A minibinder against a bacterial gamma-butyrobetaine hydroxylase-like N-terminal domain

The surface covered by the binder ran from an exposed strand edge, across neighbouring strands and a turn, to a group of loops that mixed hydrophobic side chains with acidic ones. It belonged to a bacterial gamma-butyrobetaine hydroxylase-like N-terminal domain-containing protein, and the sequence used may represent one domain of it. Nothing was measured at the bench: all structures and outcomes were computed predictions.

Target sequence: MIEPLQIVEESERELSIGWSDGTETSYTAAELRRACPCAGCIDEWTGKKILDEAQVPDDLTIKHTSIVGRYALNFHFSDGHDTGIFSFNFLRELK

Starting binder, 63 residues: GRVYTPQQPTEPGFPTAGEWSDDNVDDLVRMEKRFPGQLRYLVKDGIISRRLFRRAMRKIRAQ

Predicted structure:
């Protein structure tokens, strides 16, 4: 099983994760916001994206990062959105 | 920048993976309220069982 070892806020716009297989993945805040899996962003019945990705500015920032259990991250984005949890499996699959 | 270690949860009040049981249904209800639509991903990732998910959803719907 590939597990996260370290999570780094490289800047207010960029986050990186070091994985147990020696790889590293990087994410912009805007990328994460556009991919948010919460019920306000993705219809939980159809799986279709509700969020208009064009409304997410490229210069969006992360105001706060928290770790949920040992399996996910939550982000508080500069647009006020904070309702998603991003499992480490989900984050790895984004790349 | 800030560095986080996944072994140190910082969002309070949620059990780690492997600690979910029938005694934790109220915690799952609270998780759904804080993070709407997210319990199904916990099932998909094997973090909670389908049985426990259904119990939590029944309790949510009864409110």
């Amino acid at each position: 099983m590939i597990e996260p070892l370290q999570i780094v806020e490289e800047s207010e716009r960029e986050l990186s994760i070091g994985w147990s297989d020696g790889t590293e993945t990087s994410y912009t805040a805007a990328e994460l916001r556009r991919a948010c899996p919460c019920a306000g962003c993705i219809d939980e019945w159809t799986g279709k994206k509700i969020l208009d990705e064009a409304q997410v500015p490229d210069d969006l920032t992360i105001k706060h990062t928290s770790i949920v259990g040992r399996y996910a991250l939550n982000f508080h984005f500069s647009d006020g959105h904070d309702t998603g949890i991003f499992s480490f499996n989900f984050l790895r699959e984004l790349k | 920048g800030r560095v986080y270690t996944p072994q140190q949860p910082t969002e309070p009040g949620f059990p780690t993976a492997g600690e979910w049981s029938d005694d934790n249904v109220d915690d799952l209800v609270r998780m759904e309220k804080r993070f709407p639509g997210q319990l199904r991903y916990l099932v998909k990732d094997g973090i909670i069982s389908r049985r426990l998910f259904r119990r939590a959803m029944r309790k949510i719907r009864a409110q």

In the starting model, the binder's first strand paired with the target's backbone at I7 and E9. A long binder loop followed target S66 to R70, while the first two helices and their connecting loop lay against the target's loops around P37 and I85. Each variant was made from the best design so far, called the incumbent, and compared with it. Residues below are the binder's unless assigned to the target.

Variant 1. Q7S, in the long loop, was predicted to be neutral. Glutamine only grazed target R70, and the shorter serine did the same, so there was apparently little to lose. The starting design remained the incumbent.

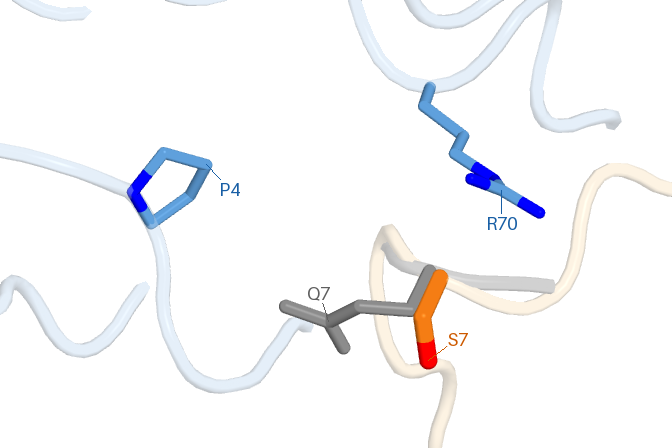
Q7S beside target P4 and R70, with the old side chain in gray, the new one in orange and target residues in blue. Here and below, any dashes link polar atoms that lie close in one sampled model; some don't hold up in repeat predictions, and the text doesn't count them.

Variant 2. P15Y with A17I, both in the long loop, ranked far worse and was dropped. P15 had made glancing contact with target G69 and Y71, and A17 with target Y71. The variant could not be placed reliably on the target. Larger side chains may have crowded this turn, or the loop may have needed proline's rigidity, but the replacements were not tested separately.

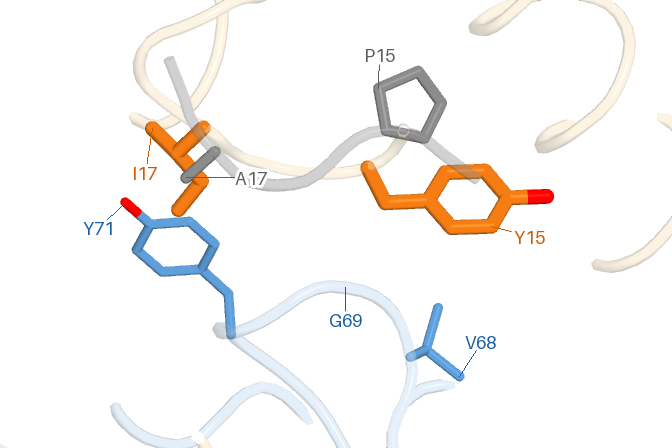
P15Y and A17I with target V68, G69 and Y71.

Variant 3. Q7E scored level with the incumbent and was not kept. Although glutamate could in principle pair with target R70, it stayed at the fringe of that residue. Elsewhere, the salt bridge from R34 to target D82 disappeared with no evident net cost.

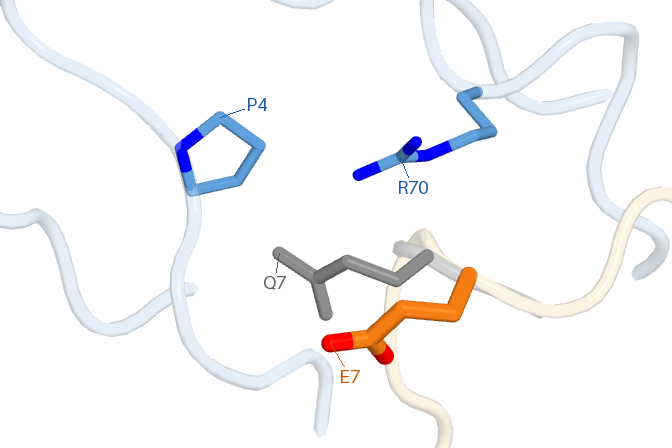
Q7E shown with target P4 and R70.

Variant 4. Q8V, one step along the loop, was predicted to be tolerated, without advantage. Either side chain merely brushed target I67. Y4 gained a hydrogen bond to the backbone of target T65 and M31 met target Y71, while R40 lost its hydrogen bond to the backbone of target E44. The incumbent stood.

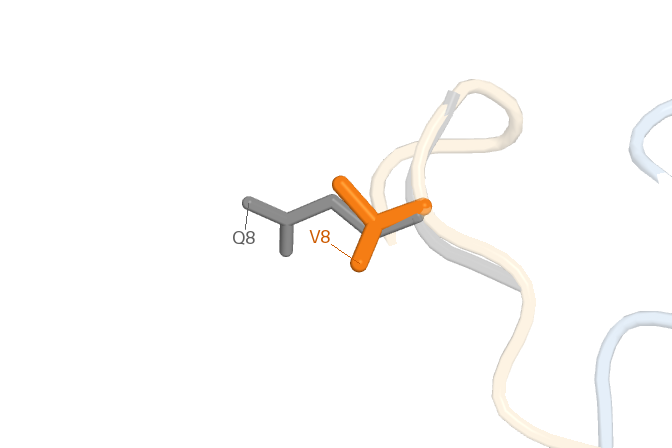
Q8V, with no target residue near enough to be drawn.

Variant 5. For V3W in the first strand and L42Y in the second helix, the predicted effect was strongly negative. V3 had rested against target Q6 and V8, and L42 against target Y71. No dependable binding geometry emerged afterwards. Either aromatic ring may have been too large for a site that held a smaller aliphatic group, and neither was retained.

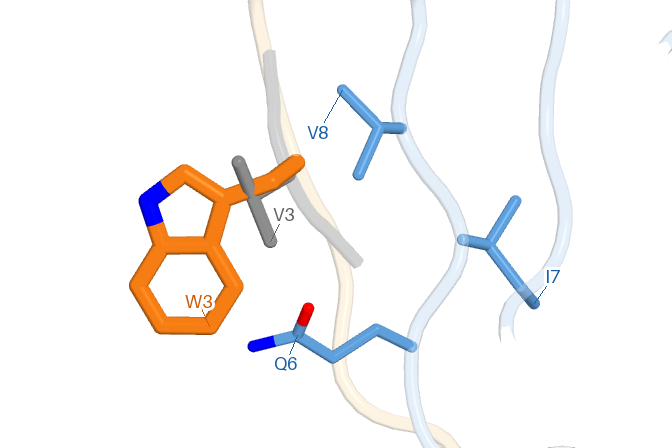
V3W with target Q6, I7 and V8.

Variant 6. G37K and I47M, in the loops flanking the second helix, scored below the incumbent and were set aside. G37 had lain just within reach of target A39 and E44, and I47 had leaned on target Y71. The new complex was too uncertain to read. Lysine might have been expected to attract target E44, but losing glycine's backbone freedom or isoleucine's branched shape could have outweighed that.

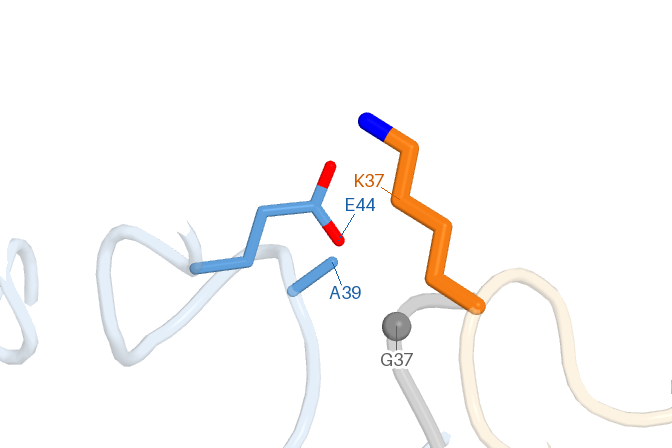
G37K near target A39 and E44.

Variant 7. Q38R, at the start of the second helix, was predicted to be severely damaging. Glutamine had fitted among target P37, G84 and I85, hydrogen bonding to the target backbone at P37 and I85. With arginine, the binder had no trustworthy placement. A longer, charged side chain was probably hard to accommodate in this close-packed spot. The incumbent was unchanged.

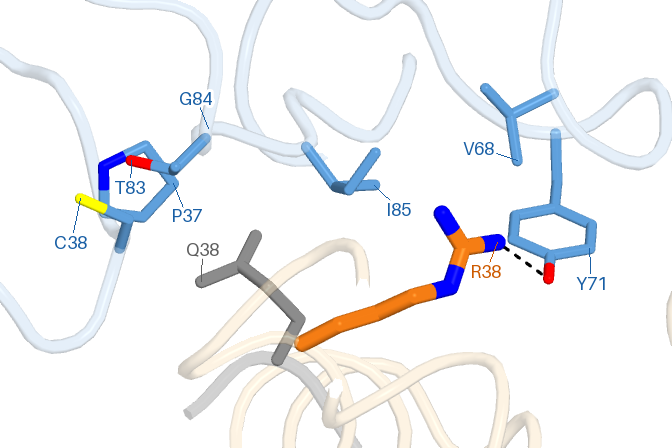
Q38R among target P37, C38, V68, Y71, T83, G84 and I85.

Variant 8. F14A in the long loop, combined with L42A in the second helix, ranked worse and was discarded. F14 had covered target V68, and L42 had sat against target Y71. The variant's position on the target was unresolved. Alanine removes most of each hydrophobic side chain, so lost packing was a plausible cause, although the share of each position was unknown.

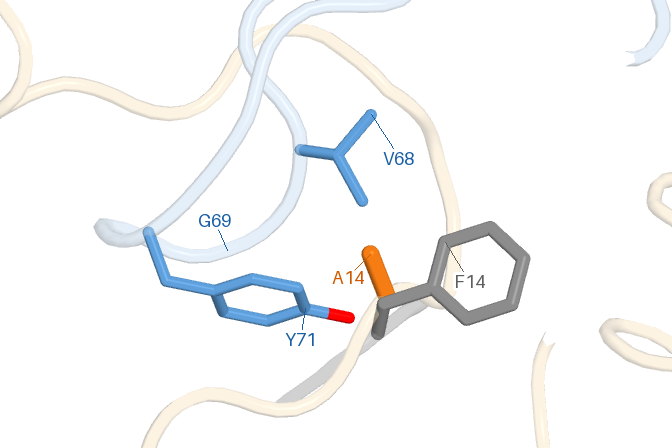
F14A with target V68, G69 and Y71.

Variant 9. Y41V, in the second helix, was predicted to be deleterious. The tyrosine had lain against target P37, and aromatic rings often pair well with proline. The valine complex was not modelled with confidence. Valine's shorter reach and weaker preference for helices were both possible explanations. Y41 stayed.

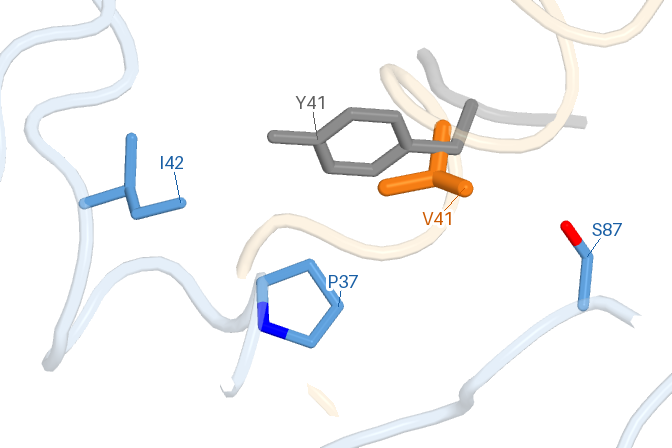
Y41V alongside target P37, I42 and S87.

Variant 10. E11M, in the long loop, ranked about equal to the incumbent and was not adopted. Methionine gave up the hydrogen bond to target S66, kept the backbone pairing with target I67 and the contact with target V68, and reached target N74. Q8 and T10 gained packing nearby, whereas Y4 left target I67, F35 left target V68, and R34 lost its hydrogen bond to target N74. Gains and losses appeared to cancel.

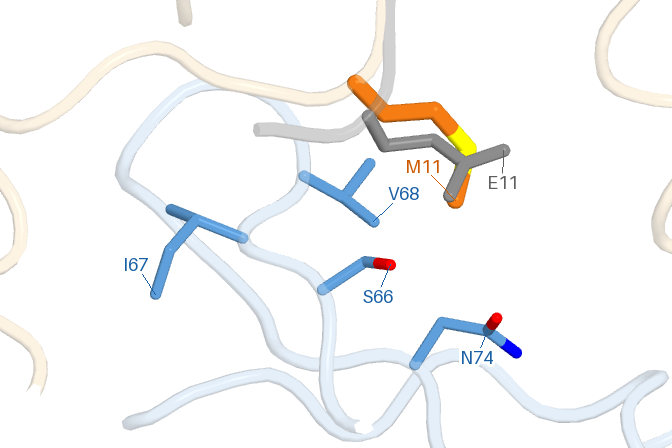
E11M with target S66, I67, V68 and N74.

Variant 11. E32H in the first helix and Q38A in the second scored far above the incumbent. E32 had held a negative charge near target E44, whereas histidine made no persistent contact with the target. A38 gave up glutamine's hydrogen bonds and kept only the packing against target I85. Meanwhile, the P15 backbone formed a hydrogen bond to target Y71, M31 settled against that same ring, and Y41 reached target F90. Relief of charge repulsion, a better fit around the small alanine, or both could have been responsible, since neither replacement was tried alone. Both were carried forward in the new incumbent.

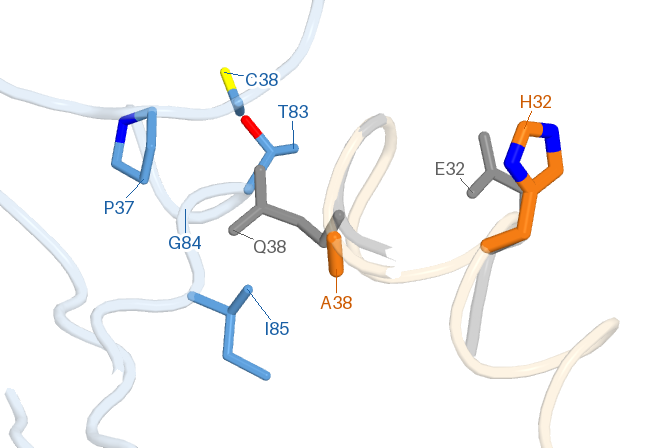
Q38A and E32H with target P37, C38, T83, G84 and I85.

Variant 12. R34M and F35V, where the first helix ran into a loop, had a strongly negative predicted effect. R34 had hydrogen bonded to target N74 and the backbone of target D82, while F35 had spanned target V68, N74, T83 and I85. In the variant, this segment shifted. M34 touched target T83 and took over from P36 the backbone hydrogen bond to target A39, and V35 lay against target P37, C38, G84 and I85. The long loop also rearranged its contacts. The original pair probably held the segment in register through polar bonds and a broad aromatic surface, and it was retained.

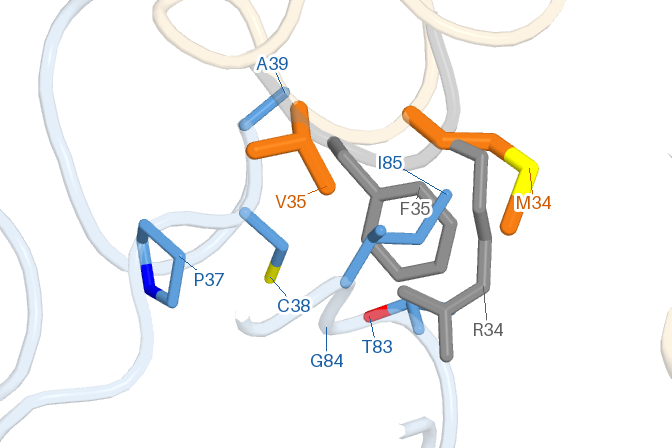
F35V and R34M, with the old binder laid onto the new pose, beside target P37, C38, A39, T83, G84 and I85.

Variant 13. P12L, in the long loop, was predicted to be highly advantageous. Proline had made no lasting contact, and leucine only skimmed target V68, too little to explain the gain directly. Elsewhere, Q8 packed against target I67, E11 hydrogen bonded to target H64, and R34 pressed against target D82. E11 lost its backbone pairing with target I67, and M31 left target Y71. Removing proline's backbone constraint may have let the loop settle more favorably. This variant became the incumbent.

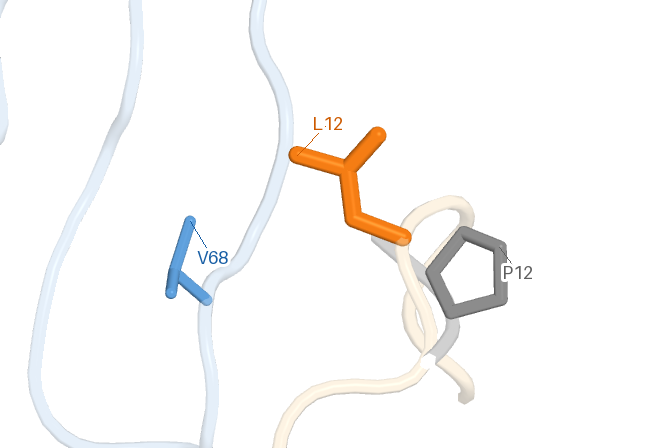
P12L next to target V68.

Variant 14. R40E in the second helix, with I47Y in the following loop, scored far below the incumbent and was rejected. R40 had lain against target W45, and glutamate traded that contact for a like charge near target E44. Y47 still met target Y71 and also reached target S87, but the hydrogen bonds to target Y71 from W20 and the P15 backbone were lost, as was the salt bridge from K44 to target E93. Charge repulsion and crowding around target Y71 were both plausible, and their effects could not be separated.

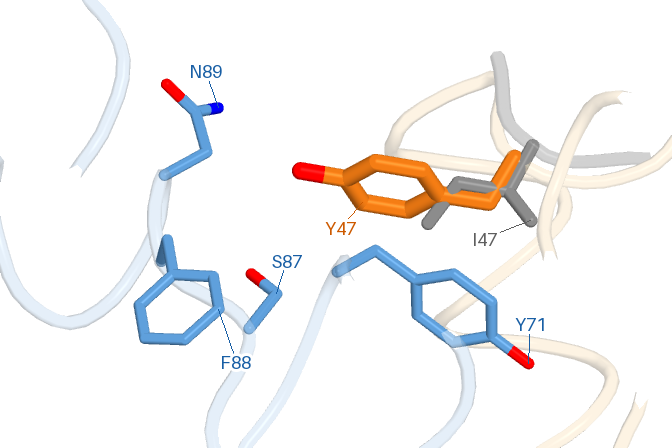
I47Y with target Y71, S87, F88 and N89.

Variant 15. Y4I in the first strand and D45Y in the second helix ranked worse. I4 preserved the backbone pairing with target I7 and the packing against target I7, E9, T65 and I67, but lacked tyrosine's hydrogen bond to target E9. Y45 exchanged aspartate's hydrogen bonds to target S87 and N89 for one to target E93, and lay across target N89, F90 and E93. R2 gained a salt bridge to target E9, while K44 lost its own to target E93 and V3 left target V8. The new contacts seemingly did not repay those lost, though either replacement could have been responsible. Neither was kept.

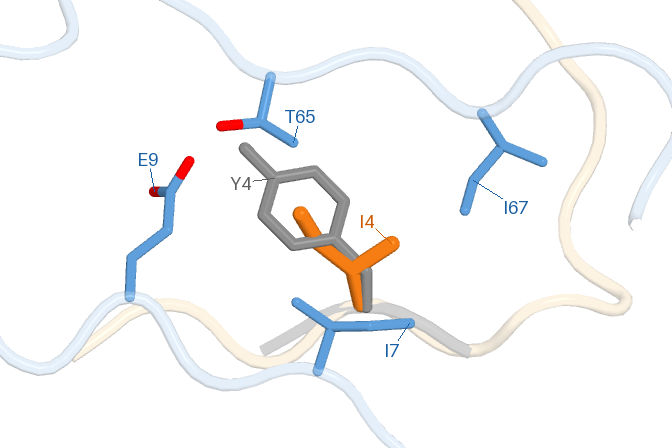
Y4I with target I7, E9, T65 and I67.

Variant 16. G37N, between the first two helices, was predicted to be strongly deleterious and was not taken forward. Where glycine had hardly met the target, asparagine hydrogen bonded to the backbone of target P37 and I42 and contacted target C38 and A39. However, neighbouring P36 lost its backbone hydrogen bond to target A39 and its packing against target T83, and R34 no longer packed against target D82. A side chain here appeared to displace the loop, a reading also consistent with the variant containing G37K.

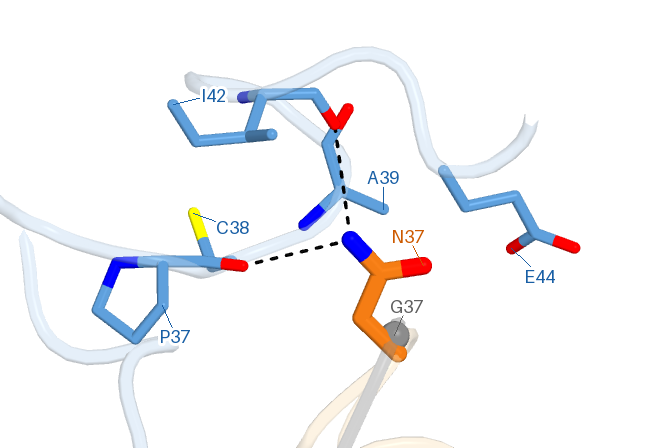
G37N among target P37, C38, A39, I42 and E44.

Variant 17. F53Y, in the third helix, had a neutral predicted effect. Neither ring engaged the target consistently, so the added hydroxyl apparently had little to contribute. The incumbent stayed in place.

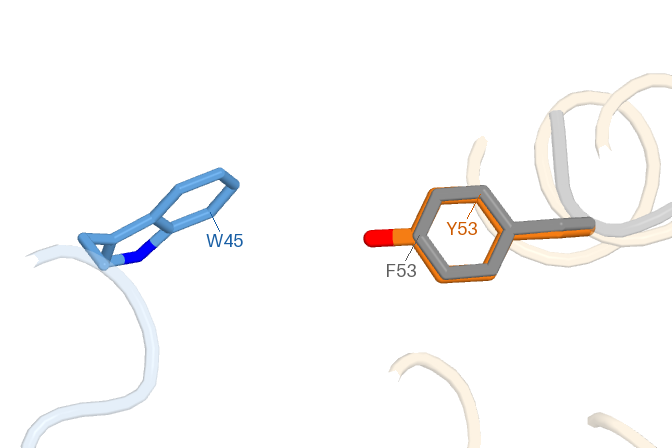
F53Y shown with target W45.

The best design overall was variant 13, which carried P12L, E32H and Q38A. It ranked far better than the starting binder, and its interface was predicted with confidence.

Final binder: GRVYTPQQPTELGFPTAGEWSDDNVDDLVRMHKRFPGALRYLVKDGIISRRLFRRAMRKIRAQ

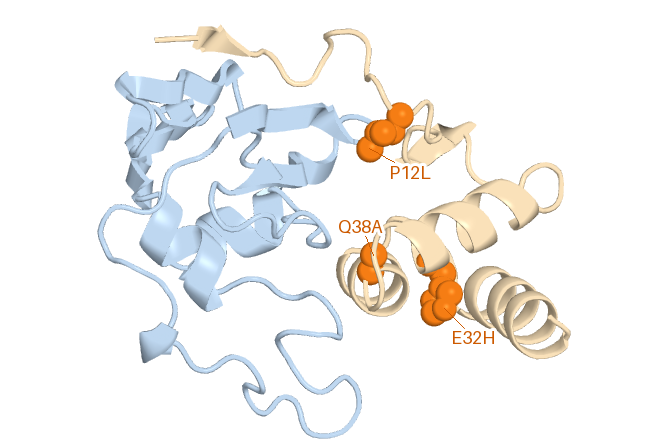
The whole final complex, with the target in pale blue, the binder in pale orange and the side chains that differ from the start as orange spheres.

Taken together, the predictions favored a binder whose residues 2 to 4 paired with the target's strand edge, with a tyrosine at position 4 offering both packing and a hydrogen bond. Hydrophobic side chains carried the middle of the modelled interface: F14 on target V68, M31 and F35 on target I85, Y41 on target P37 and F90, and L42 and I47 on target Y71. Polar contacts surrounded them, from R34 to target N74, H76 and D82, from W20 and the P15 backbone to target Y71, from K44 to target E93, and from D45 to target S87 and N89. Several of these positions were changed only in pairs or not at all, so their individual weights remained uncertain.

The predictions also favored leucine over proline at position 12, glycine at 37 beside the backbone contact of P36, and a small residue at 38 together with a non-acidic one at 32. Positions 7, 8, 11 and 53 tolerated the replacements tried. Arginine at 38, asparagine at 37 and valine at 41 were each disfavored on their own. With less certainty, the paired variants argued against placing acids near target E44, adding bulky rings around target Y71, or trimming the hydrophobic side chains that covered target V68, Y71 and I85.